The target was the Mu-like prophage protein gp37 from Aurantimonadaceae, or possibly one domain of it.

Target sequence: MTHVNHQIVTAVREIVARDLPEFGGRVYQTSLSPWDEVSYPAAFVWGERTPVSLESRQGRLQRRQLRLRVSFEDRVNWDTDFGAAAGDLAVRLEAAVLSLVEEIPIESIELVEDAGIAVDSGTGDDGNPLTLVSSGLAFDVVYYTAEGKADAFVPA

Starting minibinder sequence: GKYYWELQPVFELQFPDGTVIRHHVPADEETSELKLKYNGVAYVFDFSVKARSVTVRDYDTKDPVPGLLESVSFSFAWRKKKKKQ

Folding the sequences together gives this model.
Amino acid sequence: MTHVNHQIVTAVREIVARDLPEFGGRVYQTSLSPWDEVSYPAAFVWGERTPVSLESRQGRLQRRQLRLRVSFEDRVNWDTDFGAAAGDLAVRLEAAVLSLVEEIPIESIELVEDAGIAVDSGTGDDGNPLTLVSSGLAFDVVYYTAEGKADAFVPA
Amino acid sequence: GKYYWELQPVFELQFPDGTVIRHHVPADEETSELKLKYNGVAYVFDFSVKARSVTVRDYDTKDPVPGLLESVSFSFAWRKKKKKQ
């Protein structure tokens, strides 16, 4: 038995790995990795919180709203326009995550935050220049469970 | 055991469009250079730790580019680095 939040995170990781193969399966269930300790590009998927309410007196359905966060990090060469490169990955990542509604019985998924592009630069462990671009997206995923059964979807 | 912590100078470059670049300088360096391409233009940023300053040049023409950055701030941050064997 696995909480539906974990099922959602697992499904998203699988979709991202399938649809963006340049990550090479580096799609982690964690909020952040240490600088220089990850092969690039890599993606990160996690849930933060899930407000719950009773939606119907009949059947006692619980409406749950998972705040899902998805980010990526990539190393870029100095002569790569980092905005264009990060933007391309961000567009494709968003489309992949939004397709979740076609894969599991959630009610809806909606992009609610686009954090923009962040850049960190410096000298890598090999002594060469290192430039890392990152971006993060947040989604609200709405799904239903029967009261007391948080390990199973109730299809909408 | 193959790591150590280094306290590095960090320059935070803020662009008018909200883009932020954090440039880390090795602790044993007084100067640093960053080359990067942003919105189709290649730049060179020259950093001085002692002066806590940055200057910006167009990479191709070498001309100064005044007013590119909204702001620059200076701080220090810990970075975990690998020891060389």
């Amino acid at each position: 038995m696995t909480h539906v939040n974990h099922q959602i995170v697992t499904a998203v990781r699988e979709i991202v790995a399938r649809d963006l193969p340049e990550f090479g399966g580096r799609v982690y269930q964690t909020s952040l990795s240490p600088w220089d300790e990850v092969s690039y590009p890599a993606a990160f998927v996690w849930g933060e919180r899930t407000p719950v309410s009773l939606e119907s007196r009949q059947g006692r359905l619980q409406r749950r709203q998972l705040r899902l966060r998805v980010s990526f990090e990539d190393r870029v060469n100095w002569d790569t326009d980092f905005g264009a490169a990060a933007g391309d990955l961000a567009v494709r990542l968003e489309a992949a995550v939004l397709s979740l509604v076609e894969e599991i019985p959630i009610e809806s998924i909606e992009l609610v935050e686009d954090a923009g592009i962040a850049v960190d630069s410096g000298t890598g462990d090999d002594g060469n220049p290192l430039t890392l671009v990152s971006s993060g997206l947040a989604f609200d995923v709405v799904y239903y469970t029967a009261e007391g059964k948080a390990d199973a979807f109730v299809p909408a | 055991g193959k790591y150590y912590w280094e306290l590095q100078p960090v320059f935070e470059l803020q662009f008018p469009d909200g883009t932020v670049i954090r440039h880390h300088v090795p602790a044993d360096e007084e100067t640093s250079e960053l080359k990067l391409k942003y919105n189709g233009v290649a730049y060179v940023f020259d950093f001085s730790v002692k002066a806590r300053s940055v200057t910006v040049r167009d990479y191709d023409t070498k001309d100064p580019v005044p007013g590119l950055l909204e702001s620059v701030s200076f701080s220090f941050a810990w970075r975990k680095k690998k020891k060389k064997q």

All structures and outcomes here were computed rather than measured, so every statement about binding is a prediction from a modelled interface.

## Candidate 1

We began with Gly40Lys/Arg79Gln, which left predicted affinity essentially unchanged. Binder position 40, in a loop, kept its backbone hydrogen bond to the target's Asp81. Loop residue Arg79 had lain against the target's Trp35, formed a salt bridge with Asp36 and hydrogen-bonded to the Thr123 backbone. Glutamine kept none of that, but the binder's Tyr3 and Lys81 picked up the two polar partners, perhaps compensating. The starting design remained the running best.

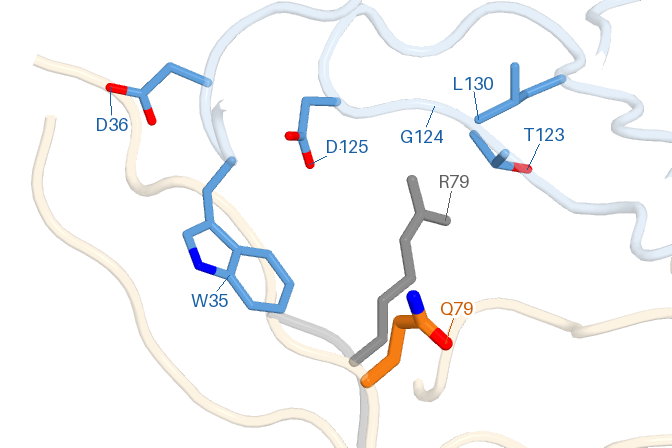
Arg79Gln near target Trp35, Asp36 and Thr123, with the old side chain in gray, the new one in orange and target residues in blue. Dashes in these pictures mark polar contacts in a single prediction; some don't hold up in repeat predictions, and the text doesn't count them.

## Candidate 2

Ile21Leu/His24Gln/Leu34Ile was predicted to impair binding, and was dropped. On the binder's second strand, Leu21 still touched the target's Val119 but no longer Phe82, while Gln24 kept its backbone bond to Ser121 and lost Trp35. On the third strand, Ile34 only grazed target Ser121. Thinner packing may have outweighed some new hydrogen bonds nearby, though no single substitution could be blamed.

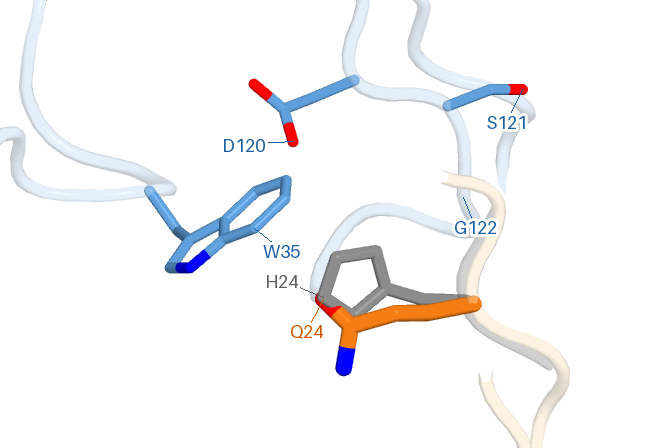
His24Gln beside target Trp35, Asp120 and Ser121.

## Candidate 3

With Val20Met/Ile21Met, the modelled interaction was about as strong as before. Met20 preserved the backbone pairing with target Val119, a kind of bond that many side chains can accommodate. Met21 stayed against Val119 and gave up Phe82, while the binder's His23 added packing on target Ser121. So position 21 could apparently lose Phe82 without a net penalty. Neither methionine was kept.

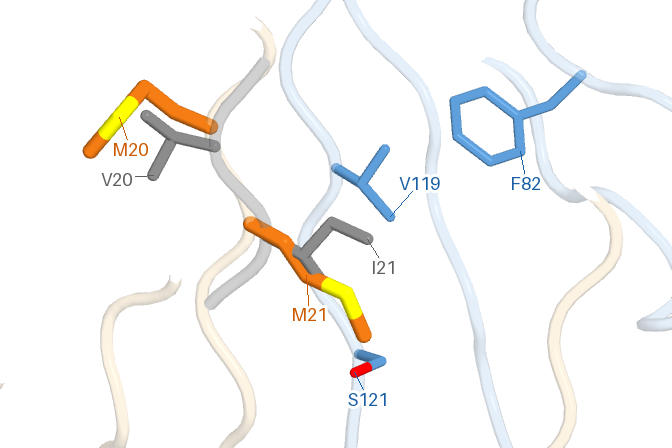
Val20Met/Ile21Met with target Phe82, Val119 and Ser121.

## Candidate 4

Next came Arg22Leu/Tyr59Phe, which tied with the running best and did not replace it. Leucine removed the second strand's salt bridge to target Asp120 but retained the backbone bonds to Val119 and Ser121. In a binder loop, Phe59 rested on target Trp78 just as tyrosine had. Neither the charge nor the hydroxyl seemed essential.

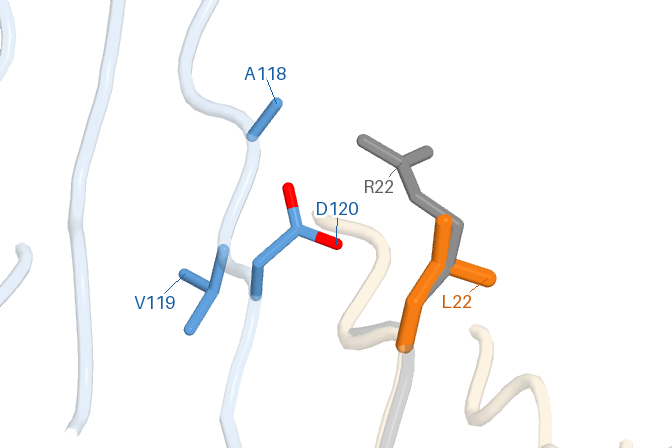
Arg22Leu alongside target Ala118, Val119 and Asp120.

## Candidate 5

Predicted affinity was far lower for Arg22Gly/His24Tyr/Tyr38Arg, and we discarded it. The model could not place this binder reliably, so we could only reason from the old contacts. Binder positions 22 and 24 had paired with the target strand at Val119 and Ser121, and flexible glycine might have loosened that pairing. Arginine at 38 also put a charge where an aromatic ring had met target Phe82.

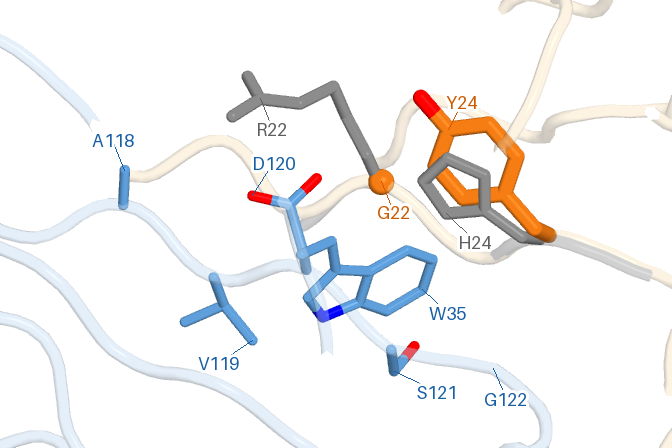
His24Tyr and Arg22Gly, laid onto the earlier design's pose, near target Trp35 and Val119 to Ser121.

## Candidate 6

Gly18Asp/Ile21Val was predicted to bind more tightly and became the running best. Gly18, in the loop before the binder's second strand, had made no lasting contact, whereas aspartate brushed the target's Gly116 and Ile117. The smaller Val21 held on to Val119 but not Phe82. Between them, binder Val20 gained a backbone bond to target Ile117 and packing on Ala118. The strands may have settled together over a longer stretch, but the two substitutions were not tested separately.

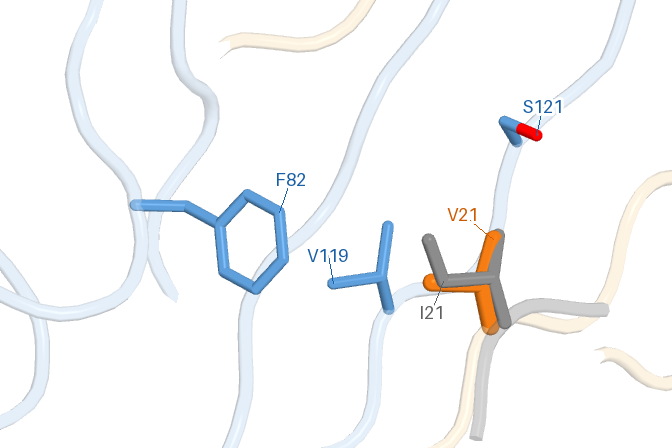
Ile21Val with target Phe82, Val119 and Ser121.

## Candidate 7

The modelled interaction got weaker with Val20Thr/Leu36Phe, so neither was retained. Threonine is shaped like valine but more polar, and it kept the backbone bonds while losing target Ala118. On the third strand, the larger Phe36 reached target Val119 as well as Phe82. Yet the binder's Thr19 and Tyr38 came off Phe82, and its Leu34 came off Ser121. The extra ring may have crowded its neighbours.

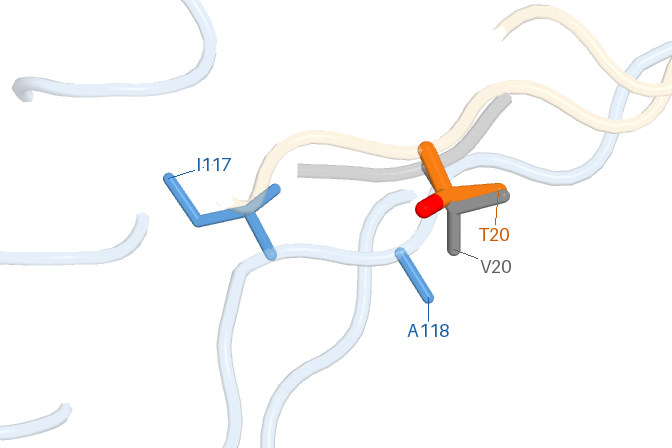
Val20Thr next to target Ile117 and Ala118.

## Candidate 8

Val21Asn/Lys84His was inferior by the score and was set aside. Asn21 still touched target Val119 and added a hydrogen bond to Ser121. Near the binder's tail, His84 turned a glancing contact with target Asp125 into packing and a hydrogen bond to its backbone. However, binder Val20 and Leu34 lost their packing. A polar amide, costly to strip of water, may have been a poor match for the hydrophobic surface at Val119.

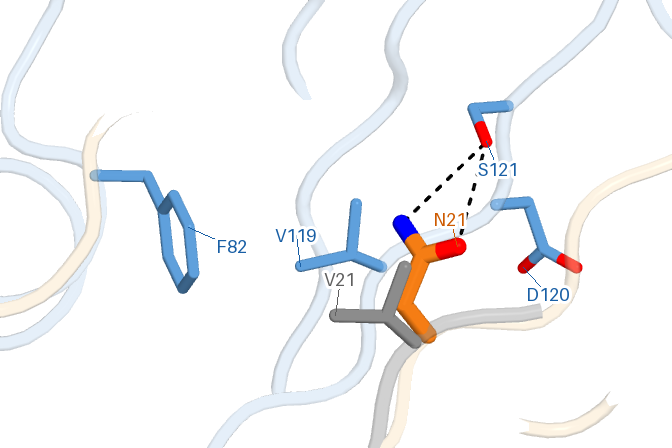
Val21Asn among target Phe82, Val119, Asp120 and Ser121.

## Candidate 9

Val20Pro/Leu34Phe/Gly40Leu was predicted to impair binding severely and went no further. No trustworthy bound arrangement emerged. Proline was a natural suspect, because it lacks the backbone amide hydrogen, and binder Val20 had been pairing with target Ile117 and Val119. Added bulk at 34, beside target Ser121, or at 40, beside Asp81, could also have contributed.

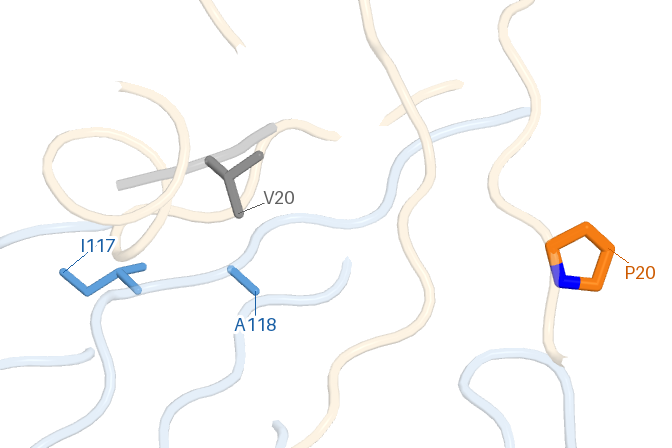
Val20Pro, laid onto the earlier design's pose, by target Ile117 and Ala118.

## Candidate 10

Lys35Met/Asn39Asp made no real difference to predicted affinity, and the running best stayed. On the third strand, methionine lay against target Trp78 as lysine had, suggesting that the hydrocarbon chain mattered more than the charge. Loop residue 39 bonded to target Asp81 through its backbone, and that survived even with an acidic side chain.

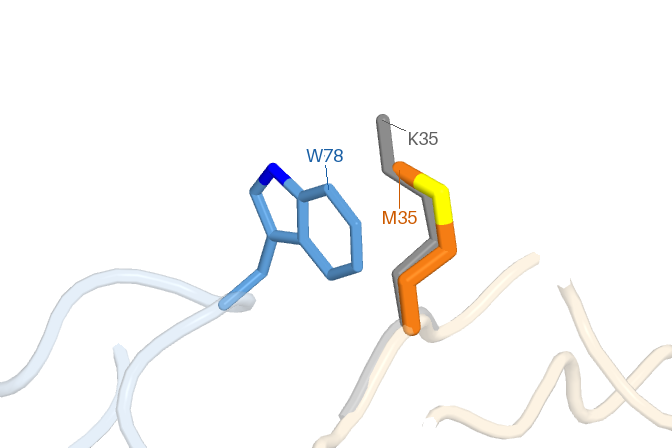
Lys35Met against target Trp78.

## Candidate 11

For Thr19Ile/Arg79Asn, predicted affinity was higher, and both were carried forward. At the start of the second strand, threonine had touched only target Phe82, while isoleucine spanned Phe82 and Ile117. The binder's Phe15 also reached Phe82, and its His24 gained a hydrogen bond to Asp120. Asn79 gave up the arginine's contacts with target Trp35, Thr123 and, by this stage, Asp125. Since shedding that arginine had brought no gain in candidate 1, hydrophobic packing at 19 was the likelier explanation, though it was not isolated.

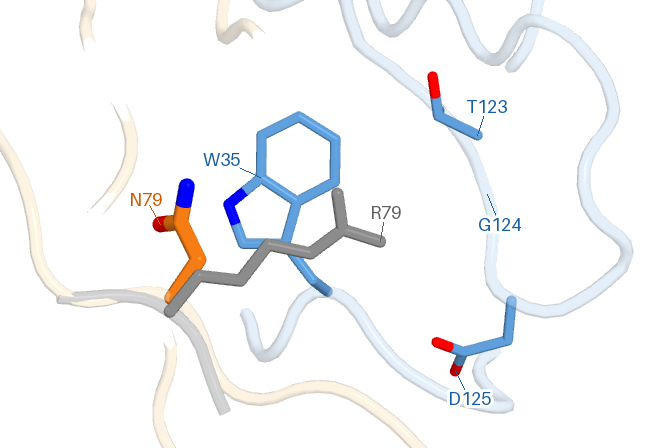
Arg79Asn near target Trp35, Thr123 and Asp125.

## Candidate 12

Ile19Trp/Arg22Thr/Asn79Phe was predicted to bind much more weakly and was rejected. Trp19 touched more of the target, adding Gly83 to Phe82 and Ile117, but the binder's Phe15 lost Phe82, its His24 lost Asp120 and its Lys37 lost Thr80. Thr22 kept the backbone pairing without the salt bridge, and Phe79 found no steady partner. Because leucine had been tolerated at 22, an oversized tryptophan seemed a more plausible cause than the missing charge alone.

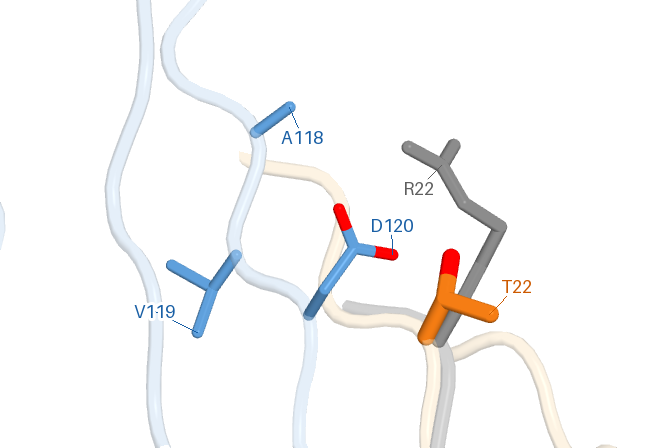
Arg22Thr alongside target Ala118, Val119 and Asp120.

## Candidate 13

With Asp18Pro/Arg22Gln/Leu36Ile, the modelled interaction got weaker, leaving candidate 11 as the running best. Pro18 only skimmed the target, much like the aspartate, and Ile36 stayed on target Phe82. Gln22 kept its backbone bonds but had no salt bridge to Asp120. Again the binder's Phe15 lost Phe82 and its His24 lost Asp120. These modest changes did not point clearly to one cause.

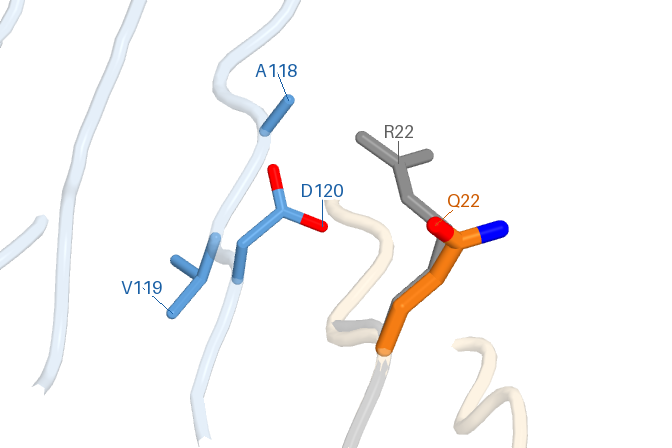
Arg22Gln with target Ala118, Val119 and Asp120.

## Candidate 14

Ile19Val/His23Tyr/Lys81Leu was superior by the score and took over as the running best. Val19 still spanned target Phe82 and Ile117, and binder Asp18 now hydrogen-bonded to the backbones of Gly116 and Ile117. Further along the strand, Tyr23 exchanged histidine's hydrogen bond to target Ser121 for packing on Ser121 and Gly122.

Near the tail, binder Lys81 had made polar contacts with target Thr123 and Asp125. Leucine instead nestled against Asp120, Ser121, Gly122, Leu130 and Leu132. Covering those two target leucines was an attractive explanation, although all three substitutions shared the result.

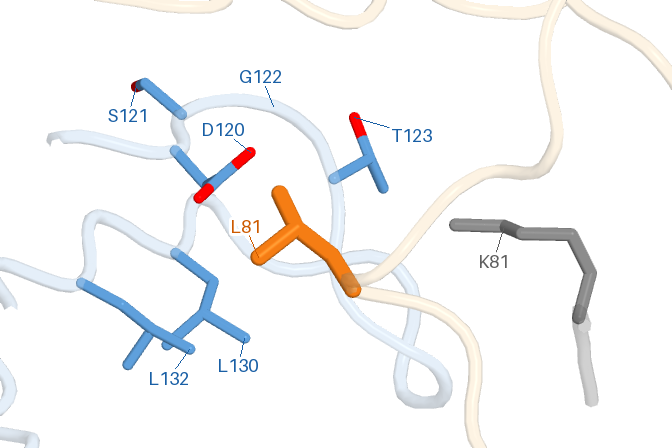
Lys81Leu, with the old binder laid onto the new pose, among target Asp120 to Thr123, Leu130 and Leu132.

## Candidate 15

Predicted affinity was much lower with Asp18Met/Val19Pro/Gln85Asp, and it was not adopted. Met18 drifted loosely over target residues 114 to 117, without the aspartate's hydrogen bonds. Pro19 kept Phe82 but lost Ile117, so the start of the strand had probably frayed. Terminal Asp85, like the glutamine, had no stable contact, but the binder's Lys80 lost its salt bridges to target Glu73 and Asp120.

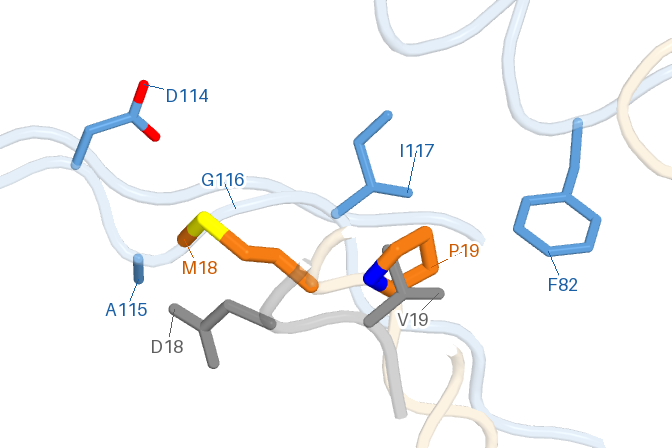
Asp18Met/Val19Pro near target Phe82 and Asp114 to Ile117.

## What the target wanted

The best design overall was candidate 14, predicted with a confident interface to bind far more tightly than the start. It carried Gly18Asp/Thr19Val/Ile21Val/His23Tyr/Arg79Asn/Lys81Leu.

Final sequence: GKYYWELQPVFELQFPDDVVVRYHVPADEETSELKLKYNGVAYVFDFSVKARSVTVRDYDTKDPVPGLLESVSFSFAWNKLKKKQ

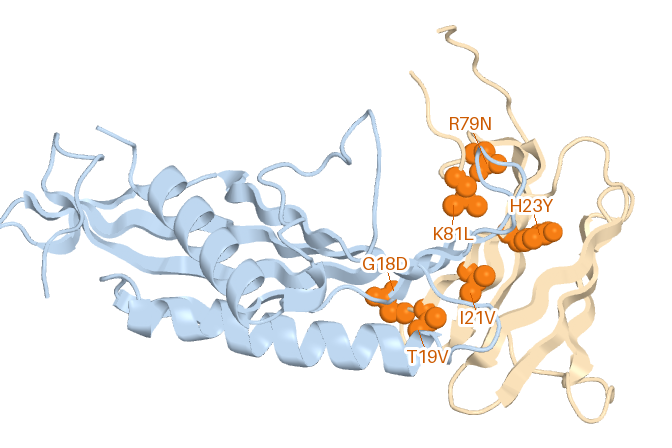
The final complex, with the target in pale blue, the binder in pale orange and side chains that differ from the start as orange spheres.

So what did the predictions favor? First came an unbroken strand pairing, with binder positions 18, 20, 22 and 24 bonding to the backbone of target Ile117, Val119 and Ser121. Aspartate suited 18, and valine at 20 also covered target Ala118. Arginine at 22 paired with target Asp120, though leucine was tolerated.

Second, they favored compact hydrophobic side chains around target Phe82, Ile117 and Val119: valine or isoleucine at binder 19, valine at 21 and leucine at 36, with Tyr38 alongside. Binder positions 37, 39 and 40 held the target's Trp78 to Phe82 stretch largely through backbone bonds, while a long chain at 35 and an aromatic ring at 59 covered Trp78.

Third, the best design had tyrosine at 23 against target Ser121 and Gly122, leucine at 81 on Leu130 and Leu132, and lysine at 80 bridging Glu73 and Asp120. Arginine at 79 appeared dispensable.

The things to avoid, all inferred from combined substitutions, were proline or glycine in the pairing segment, polar side chains at 20 or 21, and bulky rings at 19 or 36. The predictions favored a close fit that left neighbouring contacts intact.